The binder covered a mixed surface of a Coriobacteriales 5-formyltetrahydrofolate cyclo-ligase, where aromatic loop residues and hydrophobic strand residues lay alongside charged side chains. The binder was a 117-residue nanobody, numbered here sequentially rather than by an antibody scheme. All structures and effects below were predicted by a structural model and, although plausible, were not verified by experiment.

Target sequence: MPSGPPGLPNLTGFDAPARKRELRGWARRVRDAEPARERAAADARVATRVRETFAWRRAGLVLAYLSFGSEVQTRGLVRDAWAAGKRVAVPRCDAAARRMAWVELDSLEGLVPGAFGIEEPPADAPALDDGRLGEDTVALVPGLLFDRAGMRLGYGGGYYDRFLAGFAGTSLGICRASQLVGSLAGLGALGPRDMPVDVVCAG

Starting nanobody: EVQLVESGGGLVQPGRSLTLSCAASGFTFENNLAGWYRQAPGKQRELVAAIDGDITTYADSVKGRFTISRDNAKNSIYLQMNSLRPEDTALYYCAALYYARLYKAYWGQGTQVTVSS

Computed backbone of the complex, before any changes:
Amino acid sequence: MPSGPPGLPNLTGFDAPARKRELRGWARRVRDAEPARERAAADARVATRVRETFAWRRAGLVLAYLSFGSEVQTRGLVRDAWAAGKRVAVPRCDAAARRMAWVELDSLEGLVPGAFGIEEPPADAPALDDGRLGEDTVALVPGLLFDRAGMRLGYGGGYYDRFLAGFAGTSLGICRASQLVGSLAGLGALGPRDMPVDVVCAG
Amino acid sequence: EVQLVESGGGLVQPGRSLTLSCAASGFTFENNLAGWYRQAPGKQRELVAAIDGDITTYADSVKGRFTISRDNAKNSIYLQMNSLRPEDTALYYCAALYYARLYKAYWGQGTQVTVSS
Repeated sequence: MPSGPPGLPNLTGFDAPARKRELRGWARRVRDAEPARERAAADARVATRVRETFAWRRAGLVLAYLSFGSEVQTRGLVRDAWAAGKRVAVPRCDAAARRMAWVELDSLEGLVPGAFGIEEPPADAPALDDGRLGEDTVALVPGLLFDRAGMRLGYGGGYYDRFLAGFAGTSLGICRASQLVGSLAGLGALGPRDMPVDVVCAG
Repeated sequence: EVQLVESGGGLVQPGRSLTLSCAASGFTFENNLAGWYRQAPGKQRELVAAIDGDITTYADSVKGRFTISRDNAKNSIYLQMNSLRPEDTALYYCAALYYARLYKAYWGQGTQVTVSS
């Protein structure tokens, strides 16, 4: 077999949706298996790389997911954004419309518990107008795998791909080094609607 | 359209067992977060068990008695409930969501479990 990342699943014989499903499962197992100490150290390196980007330094508005489980942790970056005088918004998804809206937060204290204990903004909180997401906006984009070209394998809902297609600001894919692969195109894991991020901040 | 359909509820005596099942359409349980909630009369809805990849989580009150599982071929999750007690009486809901960053959950209609002599 040609060389590739250790432990990468054999994708021979799968079509593209099946390849994505196998890779998602594998990526989740790899991420969950990393000791918490090592995940925390990687997340600190990711945060440093994010803060060093021109997009972060110039941004007046940060769009940040609220991390859960073994995801790269974002609450520290959210606090850093407020400490630097930036505004922060978090996603609220409408599954029926299959799109993301962004709700501005002034603090993490206003979040409410949602399903499975995942914190979310209150249901009646107003969303930002999409026209308010200008060029000085930076988005922290999650994923299970990234490559250096900025391609991403996400969780399968397509929400970030649809968001990125119309986004005027700068997207930062954030991941640990263990989540980088050589090429998602080479793994056959890209579809025609998959959108790259502008910068990959790996740590 | 996402639909979650629960089944398997009923009236049972204390100490007996039931298996609940939840079949999904328009949603795939594999690699997504899913679980069971319950709501007793006059109480808040509480998480009973969750399955997230290969990781399972249980409420303290059911550990050792209940087991959550997933069958990817049937696109279903199950709750095996052993050693049932009267305090397990509740309406049991299947719940699911695309992994954490989306937080939008889907809910079934519920199936009643009643544990009584």

At the start, binder Leu33, Tyr37, Leu47, Ala50, Ala95 and Leu97 surrounded target Phe116, and binder Asp52 formed a salt bridge with target Arg28. Each candidate was built on and compared with the template, meaning the best design up to that point.

Checked in silico, Asn31His/Gly35Val/Asp52Tyr looked like a severe downgrade. No reliable pose emerged, so the new contacts were unknown. Removing the carboxylate that paired with target Arg28 was a plausible cause, as was crowding by valine near target Phe116.

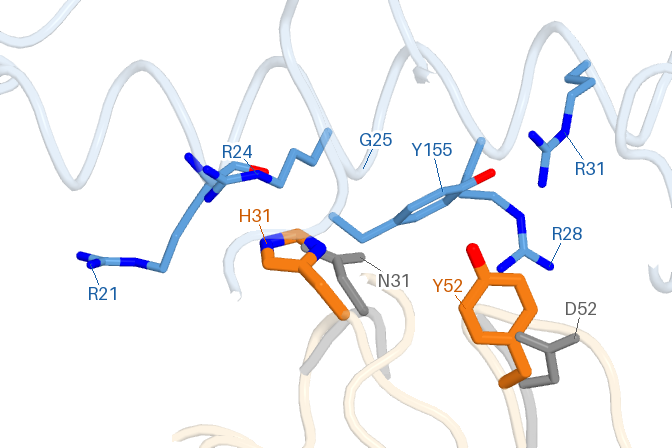
Asn31His and Asp52Tyr are overlaid on the template pose near target Arg24 and Arg28, with old side chains gray, new ones orange and target residues blue. Each close-up shows one of several predicted models, with close polar atoms joined by dashes; the text follows the consensus of the predictions, so the two can differ.

With Leu33Tyr/Ile55Tyr/Tyr106Phe, predicted binding suffered. The new tyrosines kept their predecessors' partners, target Phe68 and Phe116 for Tyr33 and target Asp32 for Tyr55. However, the pose shifted, perhaps to fit the rings, taking binder Leu47 off Phe116 and bringing binder Asp52 near the like charge of Asp32.

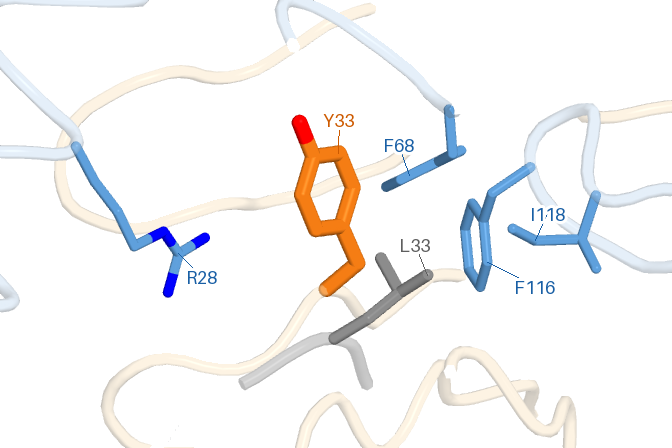
Leu33Tyr is shown with target Phe68 and Phe116.

Incorporating Asn31His/Leu33Ser/Tyr99Ala was predicted to reduce affinity sharply, and the binder could not be placed with confidence. Serine and alanine were probably too small to replace the packing of Leu33 on target Phe68 and Phe116, and of Tyr99 on target Arg28, Glu71 and Tyr155.

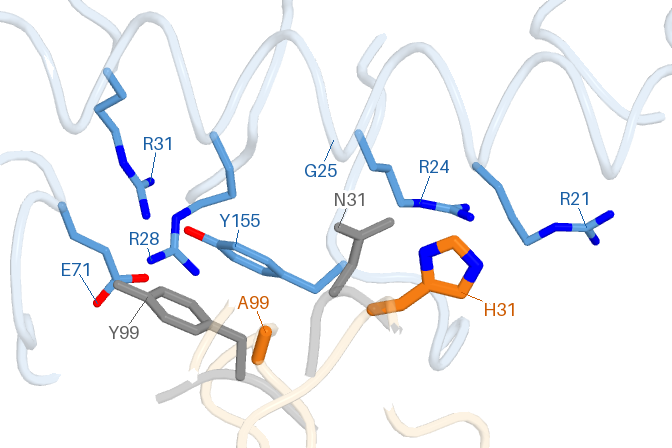
Asn31His and Tyr99Ala are overlaid on the template pose near target Arg28, Glu71 and Tyr155.

Modelled binding under Ala34Val/Asp52Leu/Tyr99Gln was greatly impaired. The pose was again uncertain, possibly because target Arg28 lost both its acidic partner and the ring that had lain against it.

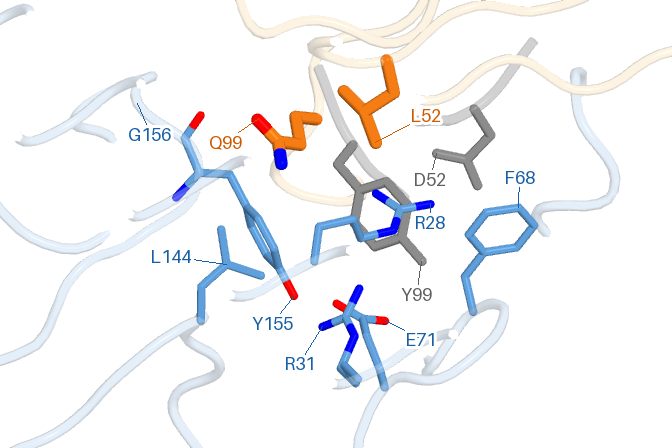
Asp52Leu and Tyr99Gln are shown with target Arg28, Glu71 and Tyr155.

Given Leu33Ile/Ile55Arg/Tyr99Pro, the nanobody was expected to bind better. Ile33 still touched target Phe116, Arg55 lay against target Asp32, and Pro99 left the tyrosine's site for target Cys93 and Tyr159. Binder Arg101 gained a salt bridge with target Glu71, though it also approached target Arg31. Better charge pairing may have contributed, but no change was tested alone. This candidate became the template.

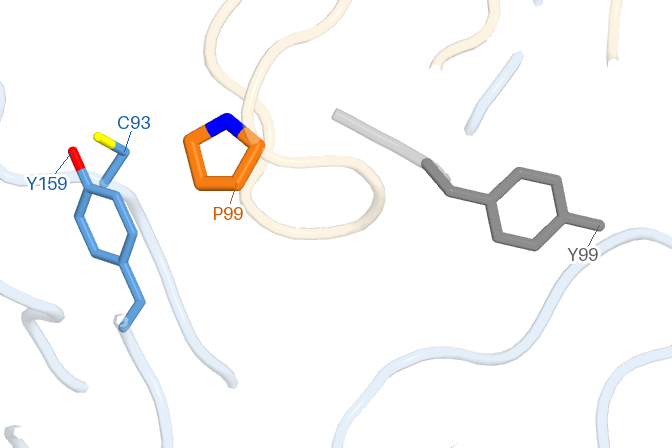
Tyr99Pro is shown with target Cys93 and Tyr159, the earlier binder overlaid on the new pose.

Under Glu30Tyr/Pro99Tyr/Ala105Tyr, computed binding was worse. Every new tyrosine made hydrogen bonds, Tyr99 with target Arg31. These apparently did not offset the packing lost between binder Glu30 and target Arg21, binder Ala95 and target Phe116, and binder Arg101 and target Glu71.

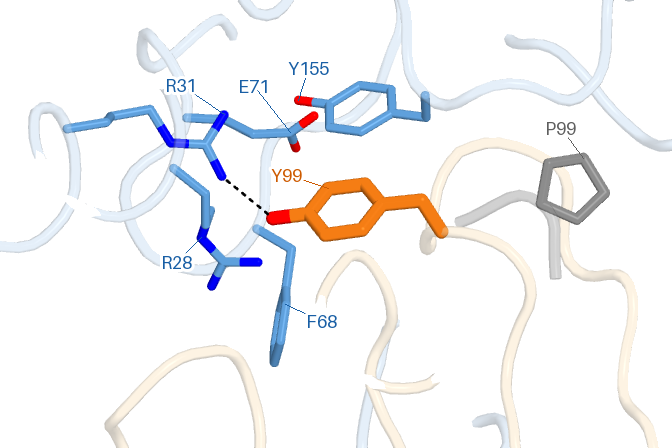
Pro99Tyr is shown with target Arg31, Glu71 and Tyr155, the earlier binder overlaid on the new pose.

In silico, Ile33Val/Ala96Tyr/Ala105Phe appeared to be a major step down, with no dependable pose. The alanines had only grazed target Phe116 and Ala115, respectively. Adding rings there while shortening Ile33 may have distorted the pocket around Phe116.

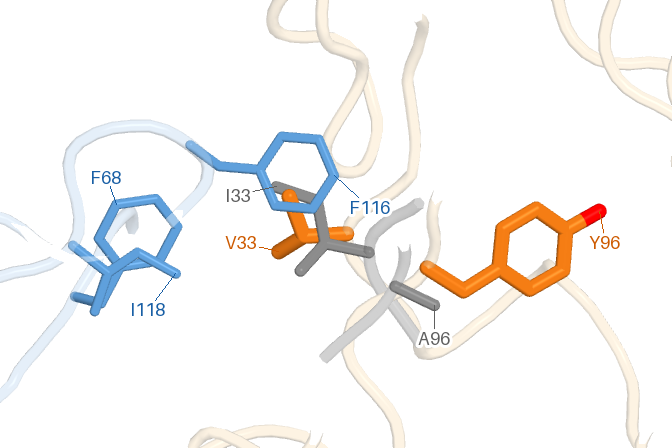
Ile33Val and Ala96Tyr are shown with target Phe68, Phe116 and Ile118.

As for Glu30Met/Gly35Asp/Asp54Ser, predicted binding suffered heavily, and no trustworthy complex was obtained. Gly35 had sat at the edge of target Phe116, where a carboxylate would probably be costly to bury.

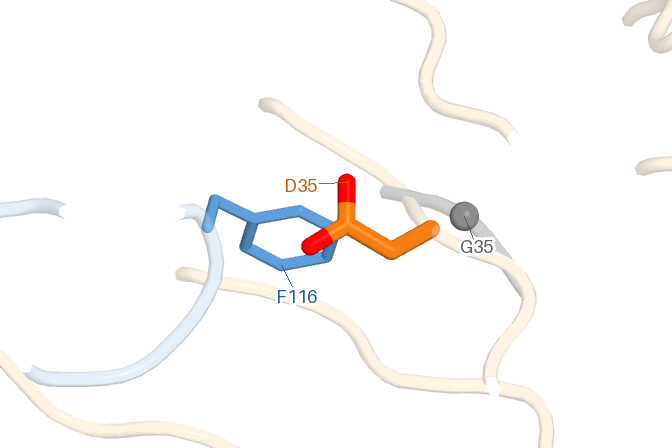
Gly35Asp is overlaid on the template pose beside target Phe116.

Introducing Ala96Met/Leu102Phe/Tyr103Arg cut the computed affinity steeply. In CDR3, Phe102 kept most of the leucine's partners, and Arg103 hydrogen-bonded to the backbone of target Leu66 and Glu119. Packing on target Pro91, Glu120 and Pro121 disappeared, however, suggesting that the polar bonds were a poor exchange.

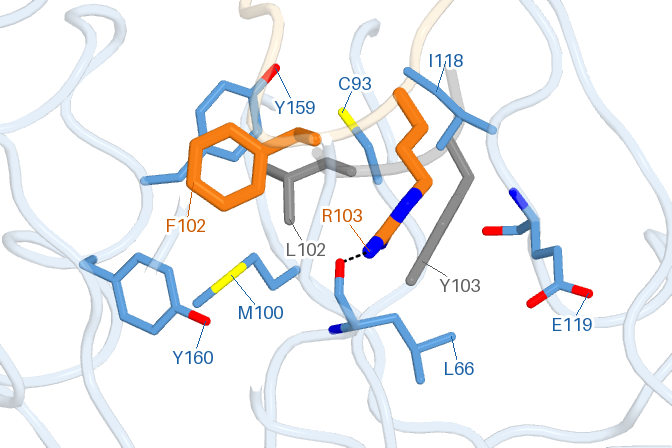
Leu102Phe and Tyr103Arg are shown with target Leu66, Cys93, Glu119 and Tyr159.

Binding under Ile33Val/Leu97Ala/Lys104Arg was predicted to be much impaired. Ala97 retained target Phe116 but no longer reached target Ala115 or Ile118, and Arg104 only brushed target Cys93. The binder shifted, plausibly because the smaller side chains underfilled the hydrophobic center.

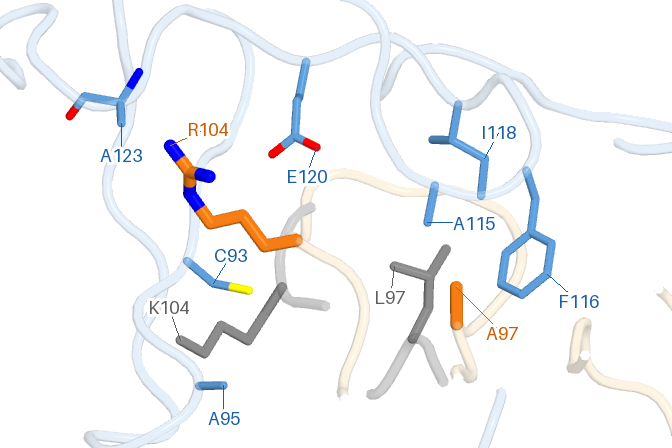
Leu97Ala and Lys104Arg are shown with target Cys93, Phe116 and Ile118.

Given Asp52Trp/Arg55Asn/Ala96Trp, the nanobody was expected to bind far worse. In CDR2, Trp52 rested on target Gly69 instead of pairing with target Arg28, and Asn55 lost hold of target Asp32. This charged helical patch seemed to prefer complementary charges.

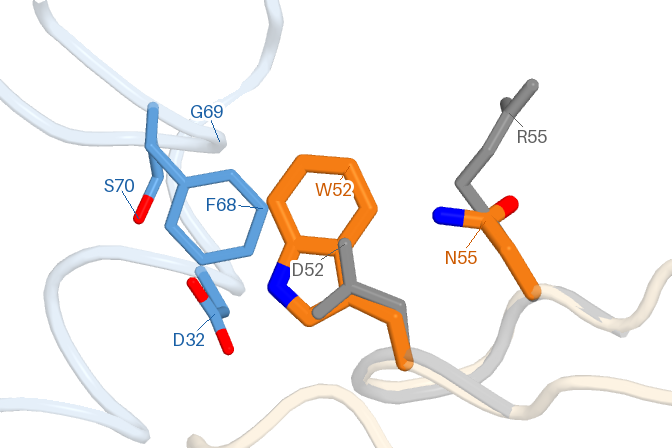
Asp52Trp and Arg55Asn are shown with target Asp32 and Gly69, the earlier binder overlaid on the new pose.

Under Asn31Asp/Arg101Glu/Tyr103Phe, modelled binding was worse. Asp31 gained a backbone hydrogen bond to target Arg28, and the salt bridge from position 101 switched from target Glu71 to target Arg152. Phe103 turned toward target Phe68 and Glu71 but had no hydroxyl to offer the acid, and lost packing on target Pro91 may have added to the cost.

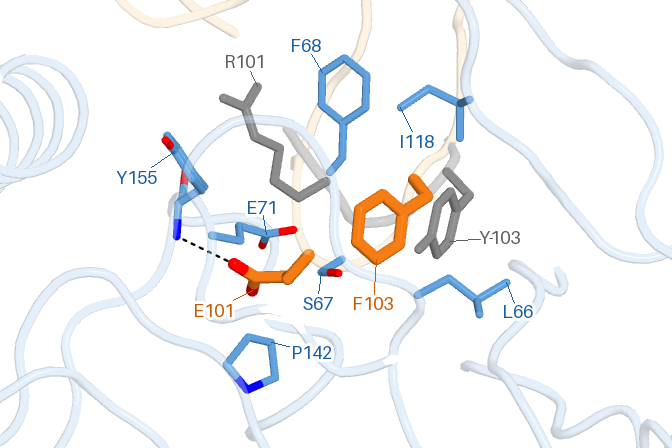
Arg101Glu and Tyr103Phe are shown with target Phe68, Glu71 and Tyr155, the earlier binder overlaid on the new pose.

Evaluated computationally, Gly35Leu/Tyr103Phe/Lys104Arg looked like a large downgrade. Without a credible pose, contacts could not explain it, although leucine, like valine and aspartate before it, may not have fitted at binder position 35.

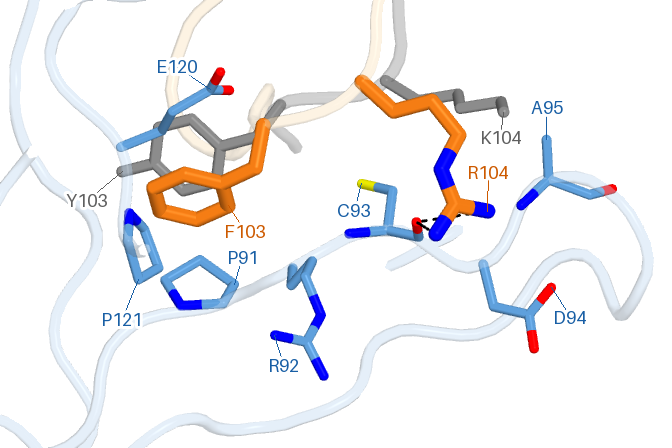
Tyr103Phe and Lys104Arg are shown with target Pro91, Cys93 and Glu120.

With Asn31Asp/Pro99Tyr/Arg101Glu, predicted binding improved greatly. In a shifted pose, Tyr99 packed against target Arg28, Phe68 and Tyr155, the Asp31 backbone bonded to Arg28, and Glu101 lay on target Tyr159. Binder Tyr103 now hydrogen-bonded to target Glu71, while binder Leu97 reached target Phe68 and binder Leu102 reached target Tyr160. All three changes had appeared in poorer candidates, so the benefit probably depended on combining them while keeping Tyr103. This candidate became the template.

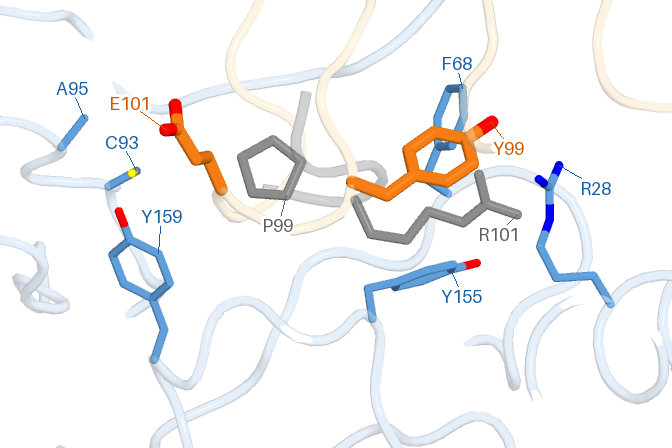
Pro99Tyr and Arg101Glu are shown with target Arg28, Tyr155 and Tyr159, the earlier binder overlaid on the new pose.

Incorporating Tyr99Gln/Glu101Asp/Tyr103Met strongly reduced the expected affinity. Gln99 hydrogen-bonded to target Glu71, and Asp101 to the target backbone from Gly158 to Tyr160, but Met103 kept only target Phe68. The added bonds apparently could not replace two aromatic rings.

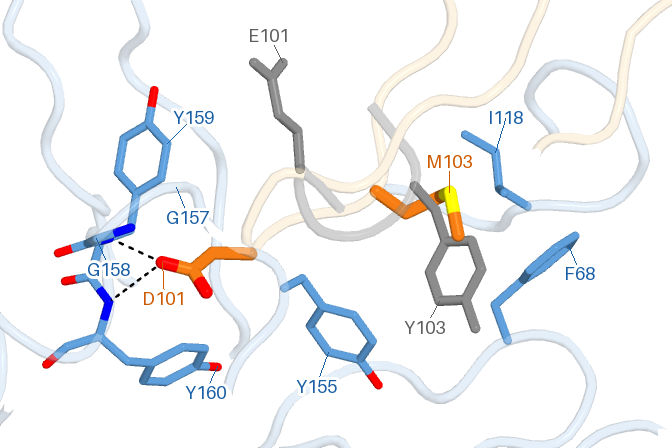
Glu101Asp and Tyr103Met are shown with target Phe68, Tyr159 and Tyr160, the earlier binder overlaid on the new pose.

Computed binding under Ala34Met/Glu101Arg/Tyr103Arg was severely impaired. Although Arg103 formed a salt bridge with target Glu71, Arg101 scarcely reached target Tyr159. Target Arg28 also lost its bond to binder Asp31 and came near binder Arg55, which may have introduced repulsion.

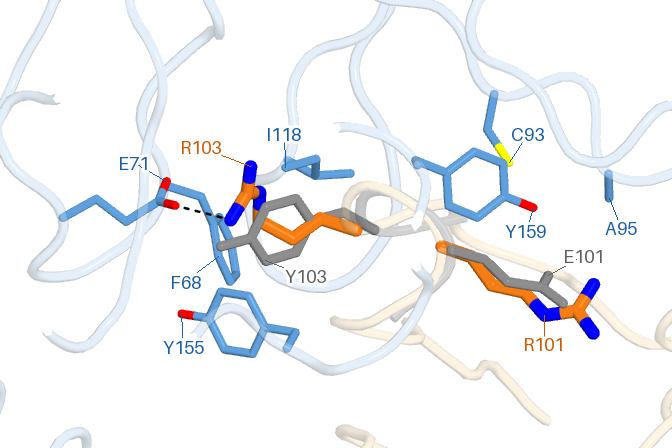
Glu101Arg and Tyr103Arg are shown with target Phe68, Glu71 and Tyr159.

Given Ile33Met/Leu97Val/Ala100Asp, the nanobody was predicted to bind much worse. Met33 gained target Phe68 as the shorter Val97 lost it, and Asp100 left target Tyr155 for target Gly156 and Gly157. Thinner packing at position 97 and an unpaired charge were both possible causes.

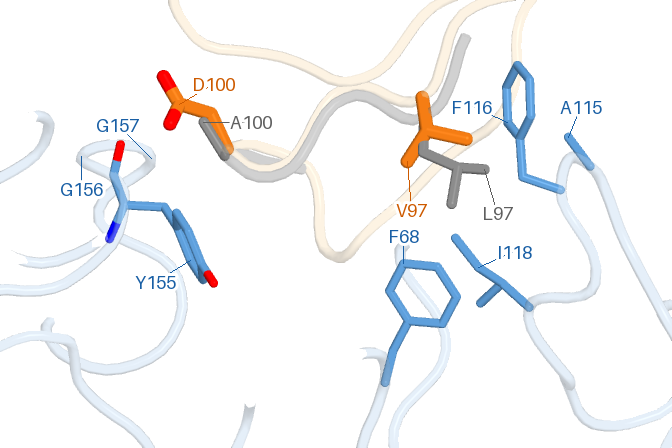
Leu97Val and Ala100Asp are shown with target Phe68, Phe116, Tyr155 and Gly156.

The best design overall was the template produced by Asn31Asp/Pro99Tyr/Arg101Glu. It differed from the start by Asn31Asp/Leu33Ile/Ile55Arg/Arg101Glu, position 99 having returned to tyrosine, and was predicted to bind far better, through a confidently modelled interface.

Final nanobody: EVQLVESGGGLVQPGRSLTLSCAASGFTFEDNIAGWYRQAPGKQRELVAAIDGDRTTYADSVKGRFTISRDNAKNSIYLQMNSLRPEDTALYYCAALYYAELYKAYWGQGTQVTVSS

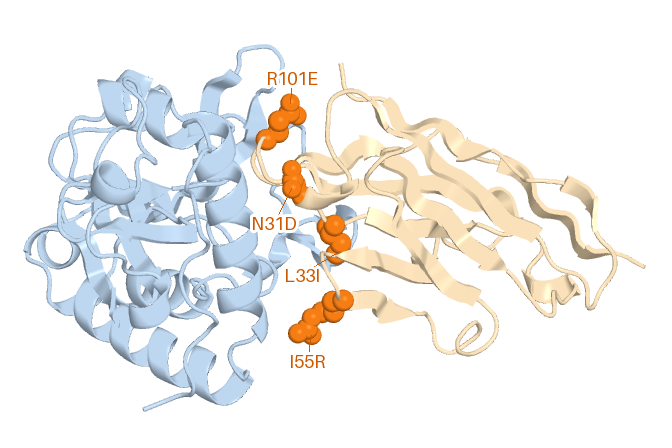
The whole final complex is shown with the target pale blue, the binder pale orange and side chains that differ from the start as orange spheres.

The predictions favored a binder that enclosed target Phe116 with Ile33, Tyr37, Leu47, Ala50, Ala95 and Leu97, and that met target Arg28 with an acid at position 52. In CDR3, they favored tyrosine at 99 against target Arg28, Phe68 and Tyr155, accompanied by glutamate at 101. They also favored leucine at 102 against target Cys93, Met100, Tyr159 and Tyr160, and tyrosine at 103, offering a ring to target Phe68 and Ile118 and a hydrogen bond to target Glu71. They disfavored candidates that enlarged binder Ala34, Gly35 or Ala96, shortened Leu97, or replaced Asp52 or Tyr103, although these changes always came with others. Extra hydrogen bonds generally did not compensate for lost hydrophobic packing.